Nanobody design against a GIY-YIG homing endonuclease

Target, a GIY-YIG homing endonuclease from Lachnospiraceae: MANWYKNLYVGETAKGRERKIRHQVNRGRFLPGLYLITYAANEKDQLDIIESRYLVQKRVRNTLPEIIGVAFGYQEALEIVREIAEEAFENTGDCDFRHFLQSNTPRQSSGASNL

Starting nanobody, numbered sequentially along the chain: QVQLQESGGGLVQPGGSLRLSCSASGSKFGFLIAGWYRQALGKQRELVANIIGSSNTYYIDSVKGRFTISRDNAKNMVYLQMNSLKPEDTAVYFCNALLRDPDRPVVYQDYWGQGTQVTVSS

Structure prediction before any mutation:
Amino acid sequence: MANWYKNLYVGETAKGRERKIRHQVNRGRFLPGLYLITYAANEKDQLDIIESRYLVQKRVRNTLPEIIGVAFGYQEALEIVREIAEEAFENTGDCDFRHFLQSNTPRQSSGASNL
Amino acid sequence: QVQLQESGGGLVQPGGSLRLSCSASGSKFGFLIAGWYRQALGKQRELVANIIGSSNTYYIDSVKGRFTISRDNAKNMVYLQMNSLKPEDTAVYFCNALLRDPDRPVVYQDYWGQGTQVTVSS
């Protein structure tokens, strides 16, 4: 089961479909045009955008970082990254998106992998 | 003021290669997101390639395997290596980047270069 950010960022065209998106992604399925915003896989970068079609690969699912946002279309995913950058700066005064996001989310004690 | 400057365009034969470069001047923060767009005559501007951070890349299907986006943070540069060029790649190529505005540090802004012409013809 994927790890979901408590305050998930949802792109405008994805609003109203969050439950279906979560259901499909948790089952290792994709939706056409769906992109995921995650913490970056390497520790030097902050965020990644990942096309959901790669979730059909078990290796990708097993290494998928926490999902921060969902969007239909790559451009909508980029807008979410911009939104996170603005909020992180407004709240912390720097560009440390991981710190900003992690300080607003309890540890994944209710995470899907351990229900 | 931040300015993006493209270079490396030109005339090339089909199957040839070009390397486009984009430099940002006036920014202290570097690129958070950088990408290349193109606009062919009579067409809308389209995304070609994008990079987030150091290695998270995206390409449209028509250029996958032929084009490579990269960045050099030390030089504040973004590159587009274009191989196996085809006549349909003929367009004006624009650099786009999301950067902090040094005059408004709480706001990220998109910046665009002025474009560089790439022409692929025999």
């Amino acid at each position: 089961m994927a790890n979901w950010y408590k305050n998930l960022y949802v792109g405008e065209t994805a609003k109203g479909r969050e439950r279906k998106i979560r259901h499909q992604v948790n089952r290792g399925r994709f939706l056409p045009g769906l992109y995921l915003i995650t913490y970056a896989a390497n520790e030097k970068d902050q965020l990644d955008i990942i096309e959901s079609r790669y979730l059909v690969q078990k290796r990708v699912r097993n290494t998928l970082p926490e999902i921060i946002g969902v969007a239909f279309g790559y451009q909508e995913a980029l807008e979410i990254v911009r939104e996170i950058a603005e909020e992180a700066f407004e709240n912390t005064g720097d560009c440390d998106f991981r710190h900003f996001l992690q300080s607003n989310t309890p540890r994944q004690s209710s995470g899907a992998s351990n229900l | 003021q931040v300015q993006l400057q493209e270079s490396g365009g030109g005339l090339v034969q089909p199957g040839g290669s070009l390397r486009l470069s984009c430099s940002a001047s006036g920014s202290k923060f570097g690129f958070l997101i950088a990408g290349w767009y193109r606009q062919a005559l009579g067409k809308q501007r389209e995304l070609v390639a994008n990079i987030i951070g150091s290695s998270n890349t995206y390409y449209i299907d028509s250029v996958k395997g032929r084009f490579t986006i990269s960045r050099d943070n030390a030089k504040n540069m973004v590159y587009l290596q274009m191989n196996s060029l085809k006549p349909e790649d003929t367009a004006v190529y624009f650099c786009n980047a999301l950067l902090r505005d040094p005059d408004r540090p709480v706001v990220y802004q998109d910046y665009w270069g002025q474009g560089t012409q790439v022409t692929v013809s025999s």

All structures and binding outcomes here were predicted by computation rather than measured.

1. N50M+L98T made predicted binding much weaker than that of the starting design, which remained the current lead. In the binder's CDR2 loop, Asn50 had hydrogen-bonded to target Tyr74, while Leu98 in CDR3 only grazed target Arg82. The mutant could not be placed reliably on the target. Methionine lacks asparagine's hydrogen-bonding amide, a plausible cost, although the two mutations were not separated.

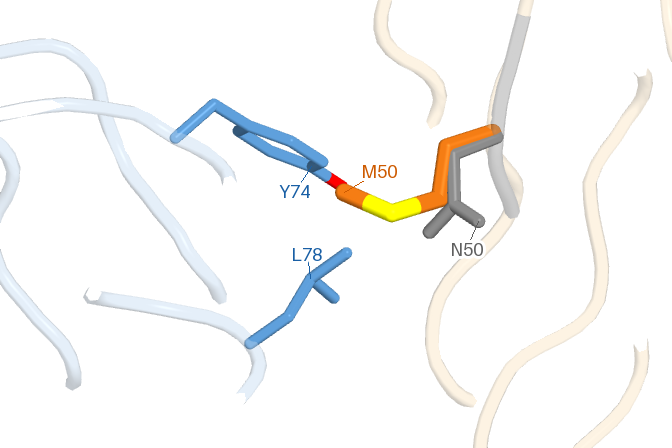
N50M is overlaid on the lead's pose, with the old side chain gray, the new one orange and target Tyr74 and Leu78 blue. Dashes in these pictures mark polar contacts in a single prediction; the description keeps to bonds found in a majority of the models.

2. With I33L+N56F+L98I, predicted affinity was far lower. Binder Ile33 in CDR1 had rested against target helix residues Leu78 and Val81, and binder Asn56 in CDR2 had hydrogen-bonded to the backbone of target Ile49. No dependable pose emerged, perhaps partly because a phenylalanine side chain cannot supply that bond.

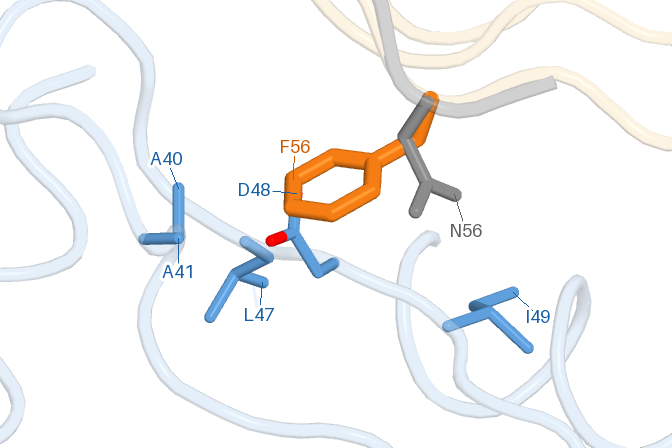
N56F is superimposed on the lead's pose near target Leu47, Asp48 and Ile49.

3. N56T+Y58W was predicted to be strongly deleterious. Binder Tyr58 in CDR2 had packed against target Tyr74, but the mutant's placement was uncertain. Threonine may have been too short to reach the target backbone, or tryptophan too bulky for its site.

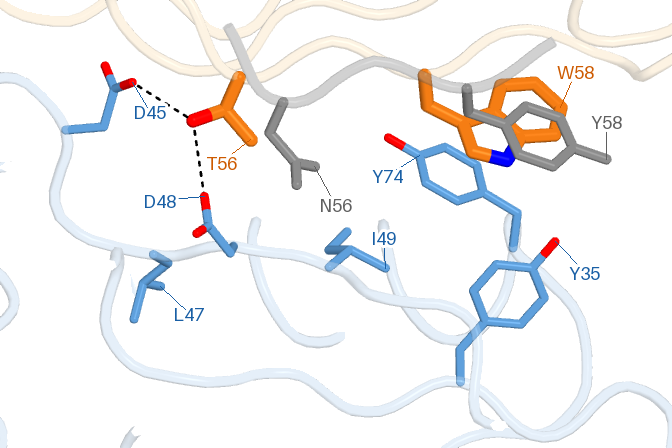
N56T+Y58W is shown with target Tyr35, Asp48, Ile49 and Tyr74.

4. The modelled interface deteriorated sharply with S55G+N56L. Binder Ser55 in CDR2 had only brushed target loop residues Asn42 and Asp45. Leucine at 56 kept roughly asparagine's size without its polarity, so the lack of a settled pose might reflect a missing hydrogen bond, though glycine could also have loosened the loop.

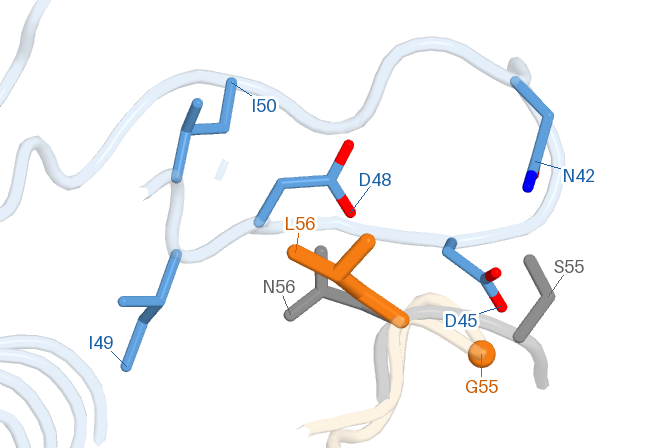
S55G+N56L is overlaid on the lead's pose beside target Asn42, Asp45, Asp48 and Ile49.

5. S55T+N56G+P105L greatly reduced predicted binding. Binder Pro105 in CDR3 had made no consistent target contact, and Ser55 very little. Removing the Asn56 side chain from the target strand at Asp48 and Ile49 was therefore the likeliest cause, but there was no trustworthy complex to confirm it.

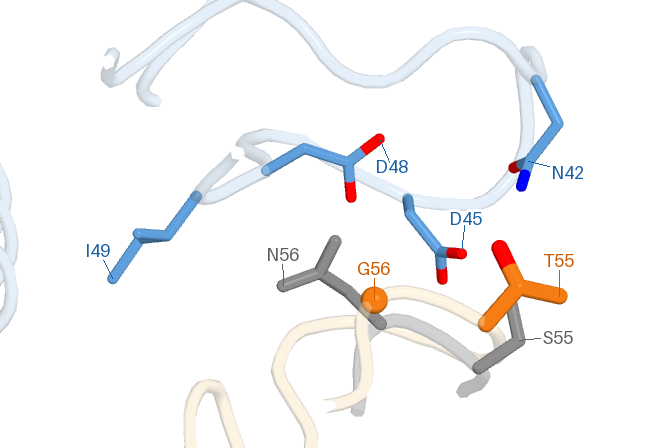
S55T+N56G appears with target Asn42, Asp45, Asp48 and Ile49.

6. For I33M+G53S+L98D, predicted binding was weaker. Binder Met33 kept isoleucine's contacts and also reached target Arg82. In CDR2, Ser53 hydrogen-bonded to target Asp48, where glycine had merely skimmed target Asp45, and binder Asp98 formed a salt bridge with target Arg82. These apparent gains did not explain the decline.

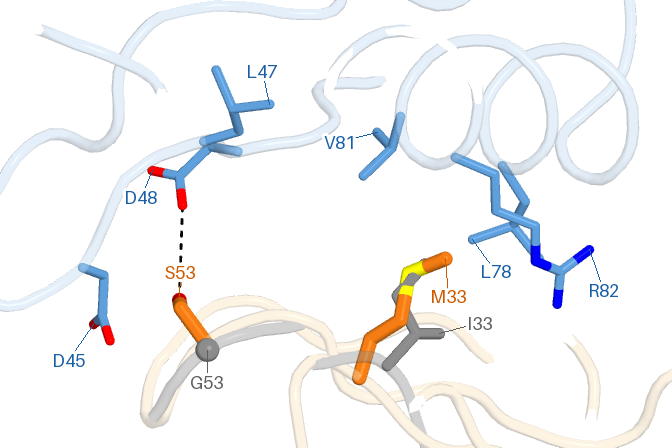
I33M+G53S is drawn with target Asp45, Asp48, Leu78, Val81 and Arg82.

7. I52T+S54K lowered predicted affinity substantially. In CDR2, binder Ile52 had packed against target Ile49 and Leu78, and binder Ser54 had hydrogen-bonded to target Asp45 through both backbone and side chain. The mutant found no convincing pose, possibly because threonine offered less hydrophobic surface and lysine, despite its complementary charge, could not copy serine's short bond.

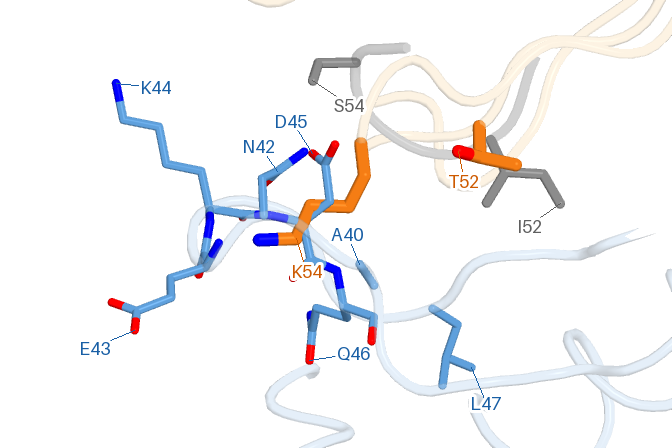
I52T+S54K is laid onto the lead's pose near target Asn42, Lys44, Asp45 and Leu47.

8. With Y108W+D110Y, predicted binding was much stronger. In CDR3, binder Tyr108 had contacted target Ala85 and Cys95. The larger tryptophan also reached target Glu86, Phe89 and Phe97, and its backbone hydrogen-bonded to target Arg82 and Glu86. Binder Tyr110 gave up aspartate's salt bridge with target Arg82, instead packing against that residue and target Leu78 and hydrogen-bonding to the latter's backbone. Nearby, binder Val106 gained contact with target Glu90, while binder Arg100 left target Cys95. Broader aromatic coverage of the helix probably helped, though neither mutation was tested alone. Both were carried forward in the current lead.

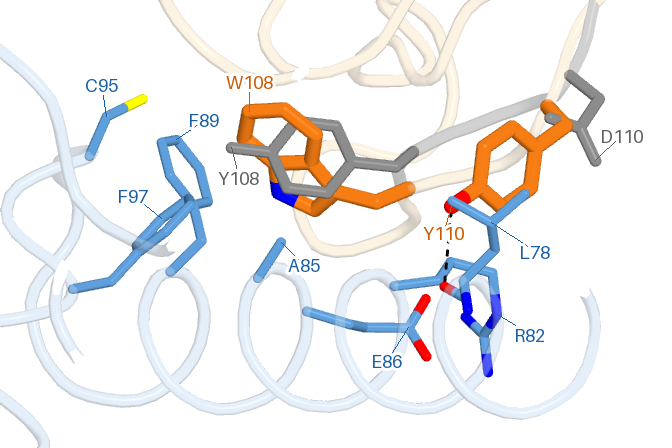
Y108W+D110Y is shown against target Leu78, Arg82, Ala85, Glu86, Phe89, Cys95 and Phe97.

9. I33L+N50L+S54L left predicted binding far weaker than in the new lead. Binder Asn50 and Ser54 had hydrogen-bonded to target Tyr74 and Asp45, respectively, which leucine side chains cannot do. That loss, or altered branching at 33 against target Leu78 and Val81, may explain why no reliable pose was found.

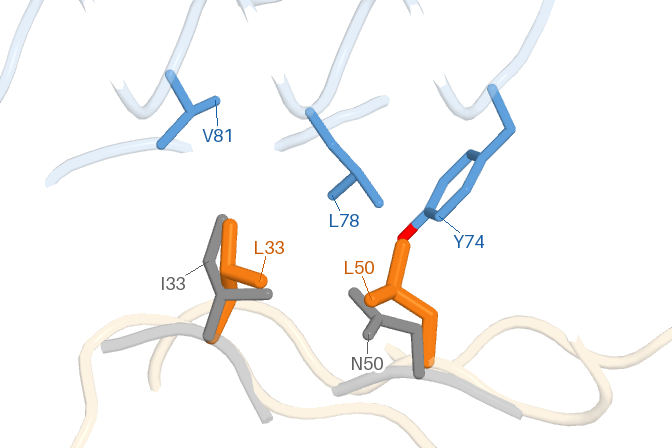
I33L+N50L is overlaid on the lead's pose with target Tyr74, Leu78 and Val81.

10. S55T+Y58D+P105A was predicted to be highly deleterious. Binder Ser55 and Pro105 had made only glancing contacts, whereas Tyr58 lay against target Tyr35 and Tyr74. The mutant's position was unresolved, but a small, charged aspartate seemed a poor partner for those rings.

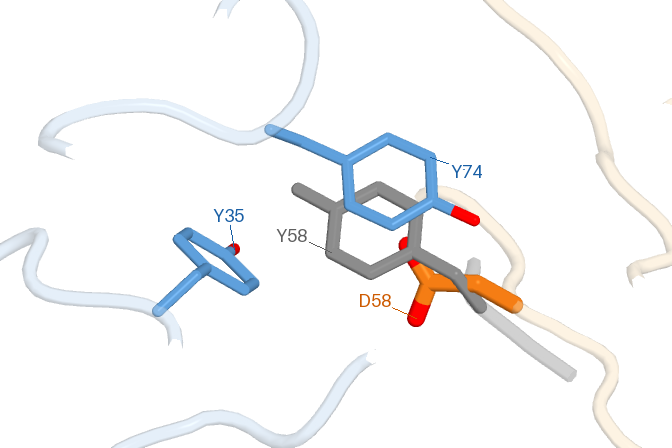
Y58D appears beside target Tyr35 and Tyr74.

11. Predicted affinity was much lower for L32F+S54Y+Y58V. In CDR1, binder Phe32 kept leucine's contact with target Phe97. Binder Tyr54 touched target Lys44 and retained the backbone bond to target Asp45, but lost the side-chain bond. Binder Val58 reached target Tyr74 but no longer Tyr35, and binder Asn56 lost its bond to target Ile49. These losses apparently outweighed new hydrogen bonds from binder Ser55 to target Asp45.

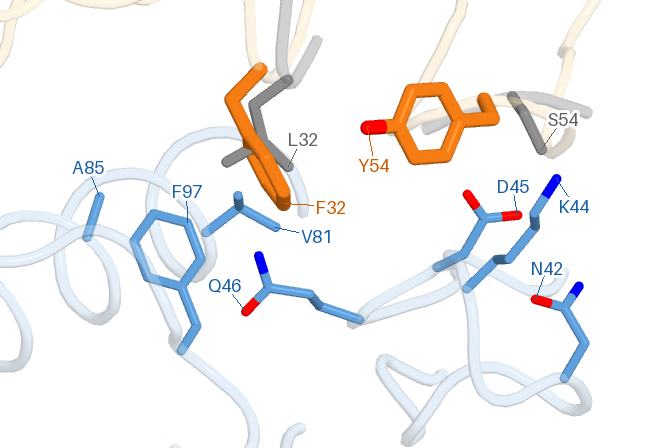
L32F+S54Y is drawn with target Lys44, Asp45 and Phe97.

12. Under S54R+L98R+R100K, the modelled interface deteriorated severely. Binder Leu98 had leaned on target Arg82, and binder Arg100 on target Phe89. With no credible pose, causes could only be inferred: arginine at 98 might repel target Arg82, and arginine at 54 removed the hydroxyl that had bonded to target Asp45.

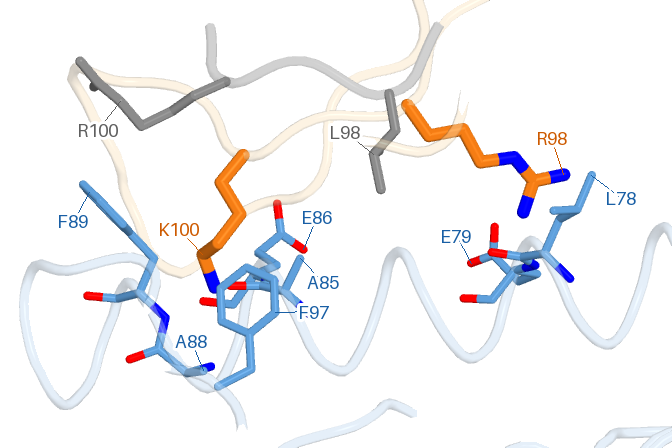
L98R+R100K is superimposed on the lead's pose near target Leu78, Glu86 and Phe89.

13. S54Q+Y58T+L98D sharply reduced predicted binding, leaving the pose uncertain. Aspartate at 98 had paired with target Arg82 in mutant 6, also without a net gain. Here, glutamine may have been too long for serine's place at target Asp45, and threonine too small to span target Tyr35 and Tyr74.

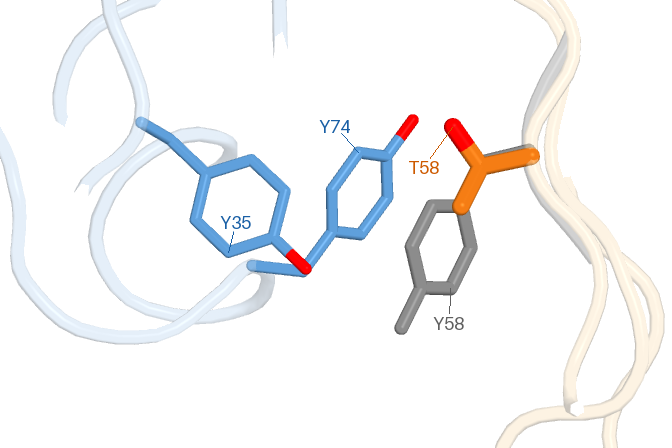
Y58T is laid onto the lead's pose beside target Tyr35 and Tyr74.

14. N56R+Y58E gave far weaker predicted binding and no well-defined complex. Both mutations put charges where neutral residues had fitted. Although target Asp48 was nearby, arginine may have disrupted the bond to the target Ile49 backbone, and glutamate had no ring to lay against the target tyrosines.

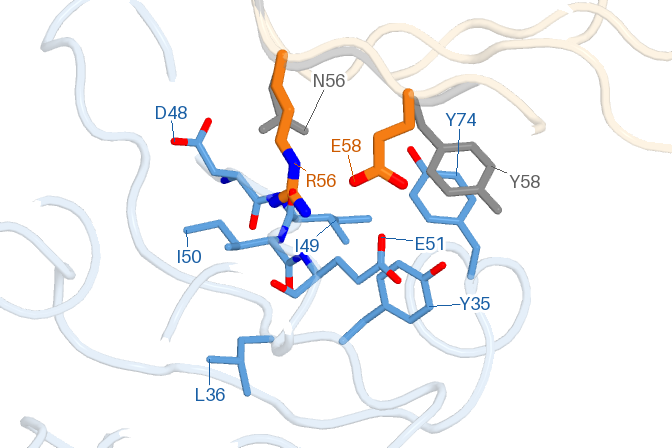
N56R+Y58E is overlaid on the lead's pose with target Tyr35, Asp48, Ile49 and Tyr74.

15. I52L+L98F+V107P improved predicted binding. Binder Ile52 had contacted only target Ile49 in the current lead, whereas leucine also reached target Leu47, Asp48 and Val81. Binder Phe98 kept the packing against target Arg82. In CDR3, Pro107 met target Phe89, where valine had just grazed target Glu86. Better nonpolar fit may have outweighed the loss of binder Trp108's backbone hydrogen bonds and of binder Val106's contact with target Glu90. No single mutation could be credited, and all three entered the current lead.

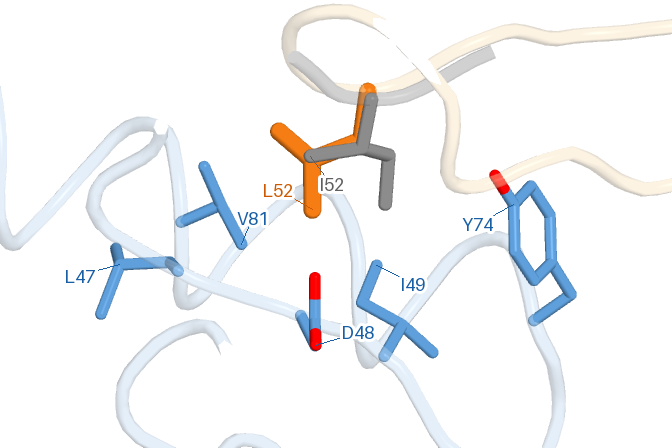
I52L is shown among target Leu47, Asp48, Ile49, Tyr74 and Val81.

16. Against this lead, G53S+Y110R was predicted to be strongly deleterious. Binder Gly53 had scarcely touched target Asp45, while binder Tyr110 lay against target Arg82. The mutant could not be positioned with confidence, plausibly because it replaced that aromatic contact with two neighbouring positive charges.

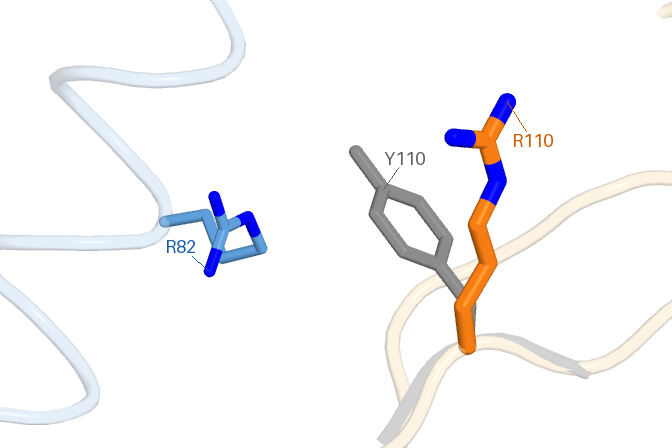
Y110R is superimposed on the lead's pose next to target Arg82.

17. With S54G+Y58T+P107R, predicted affinity was far lower. The binder gave up the hydroxyl bonded to target Asp45, the ring against target Tyr74 and the proline against target Phe89. Any of these losses could have contributed, and no firm pose distinguished among them.

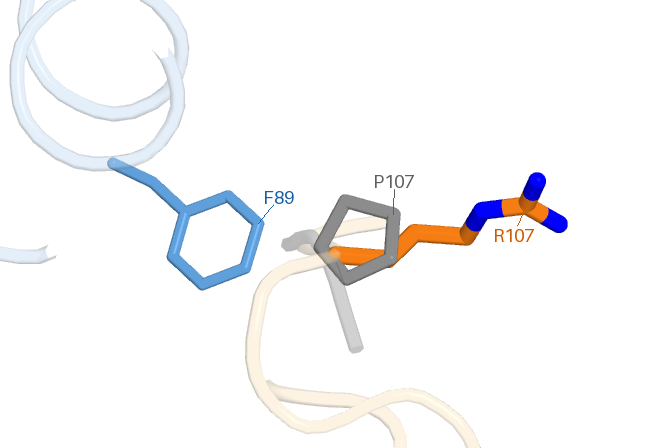
P107R is overlaid on the lead's pose beside target Phe89.

18. L32V+S55G+F98N made the modelled interface deteriorate greatly. Binder Leu32 had contacted target Val81 and Phe97, but neither the shorter Val32 nor Gly55 held a stable contact. Binder Asn98 hydrogen-bonded to target Arg82 in place of phenylalanine's packing. The pose shifted, separating binder Ile33 from target Leu78 and binder Leu52 from target Val81, and breaking the bond from framework Tyr37 to target Gln75. Reduced hydrophobic bulk may have unseated the binder from the helix.

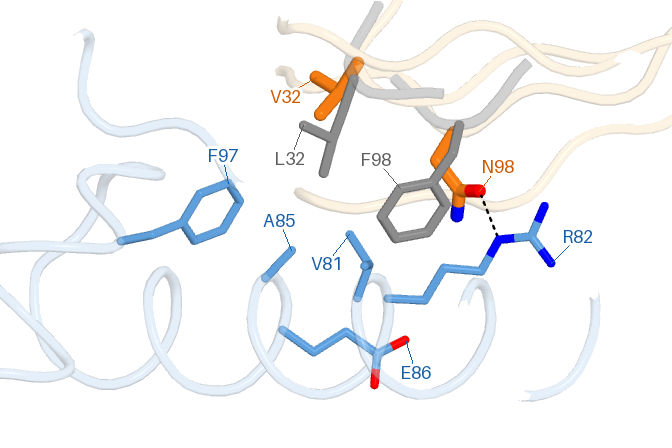
L32V+F98N is drawn with target Val81, Arg82 and Phe97.

The best design overall was mutant 15, carrying I52L+L98F+V107P+Y108W+D110Y, with much stronger predicted binding than the start: QVQLQESGGGLVQPGGSLRLSCSASGSKFGFLIAGWYRQALGKQRELVANILGSSNTYYIDSVKGRFTISRDNAKNMVYLQMNSLKPEDTAVYFCNAFLRDPDRPVPWQYYWGQGTQVTVSS

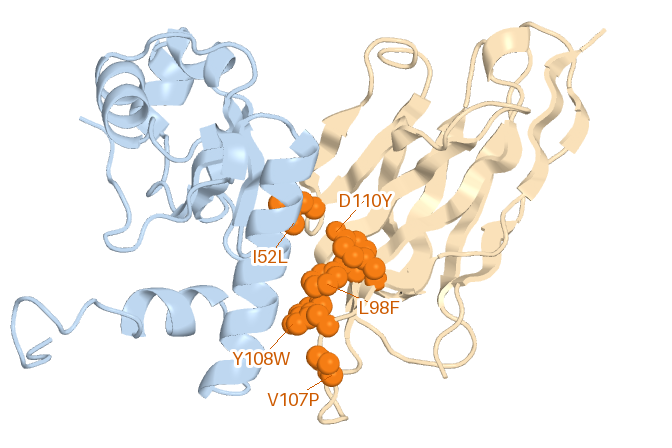
The final complex is shown with the target pale blue, the binder pale orange and side chains that differ from the start as orange spheres.

The predictions favored aromatic and nonpolar binder residues over the target's helical surface: Trp108 against target Ala85 and Phe97, Phe98 and Tyr110 against target Arg82, and Pro107 against target Phe89. Binder Leu32, Ile33 and Leu52 added aliphatic packing around target Val81. In CDR2, the predictions favored keeping compact hydrogen-bonding residues, namely Asn50 for target Tyr74, Ser54 for target Asp45 and Asn56 for the target Ile49 backbone, together with the ring of Tyr58 against target Tyr74.

They disfavored replacing binder residues 50, 54, 56 or 58, shortening Leu32, and placing charged or small polar side chains opposite target Arg82. Because every mutant combined mutations, these preferences for individual positions remained inferences.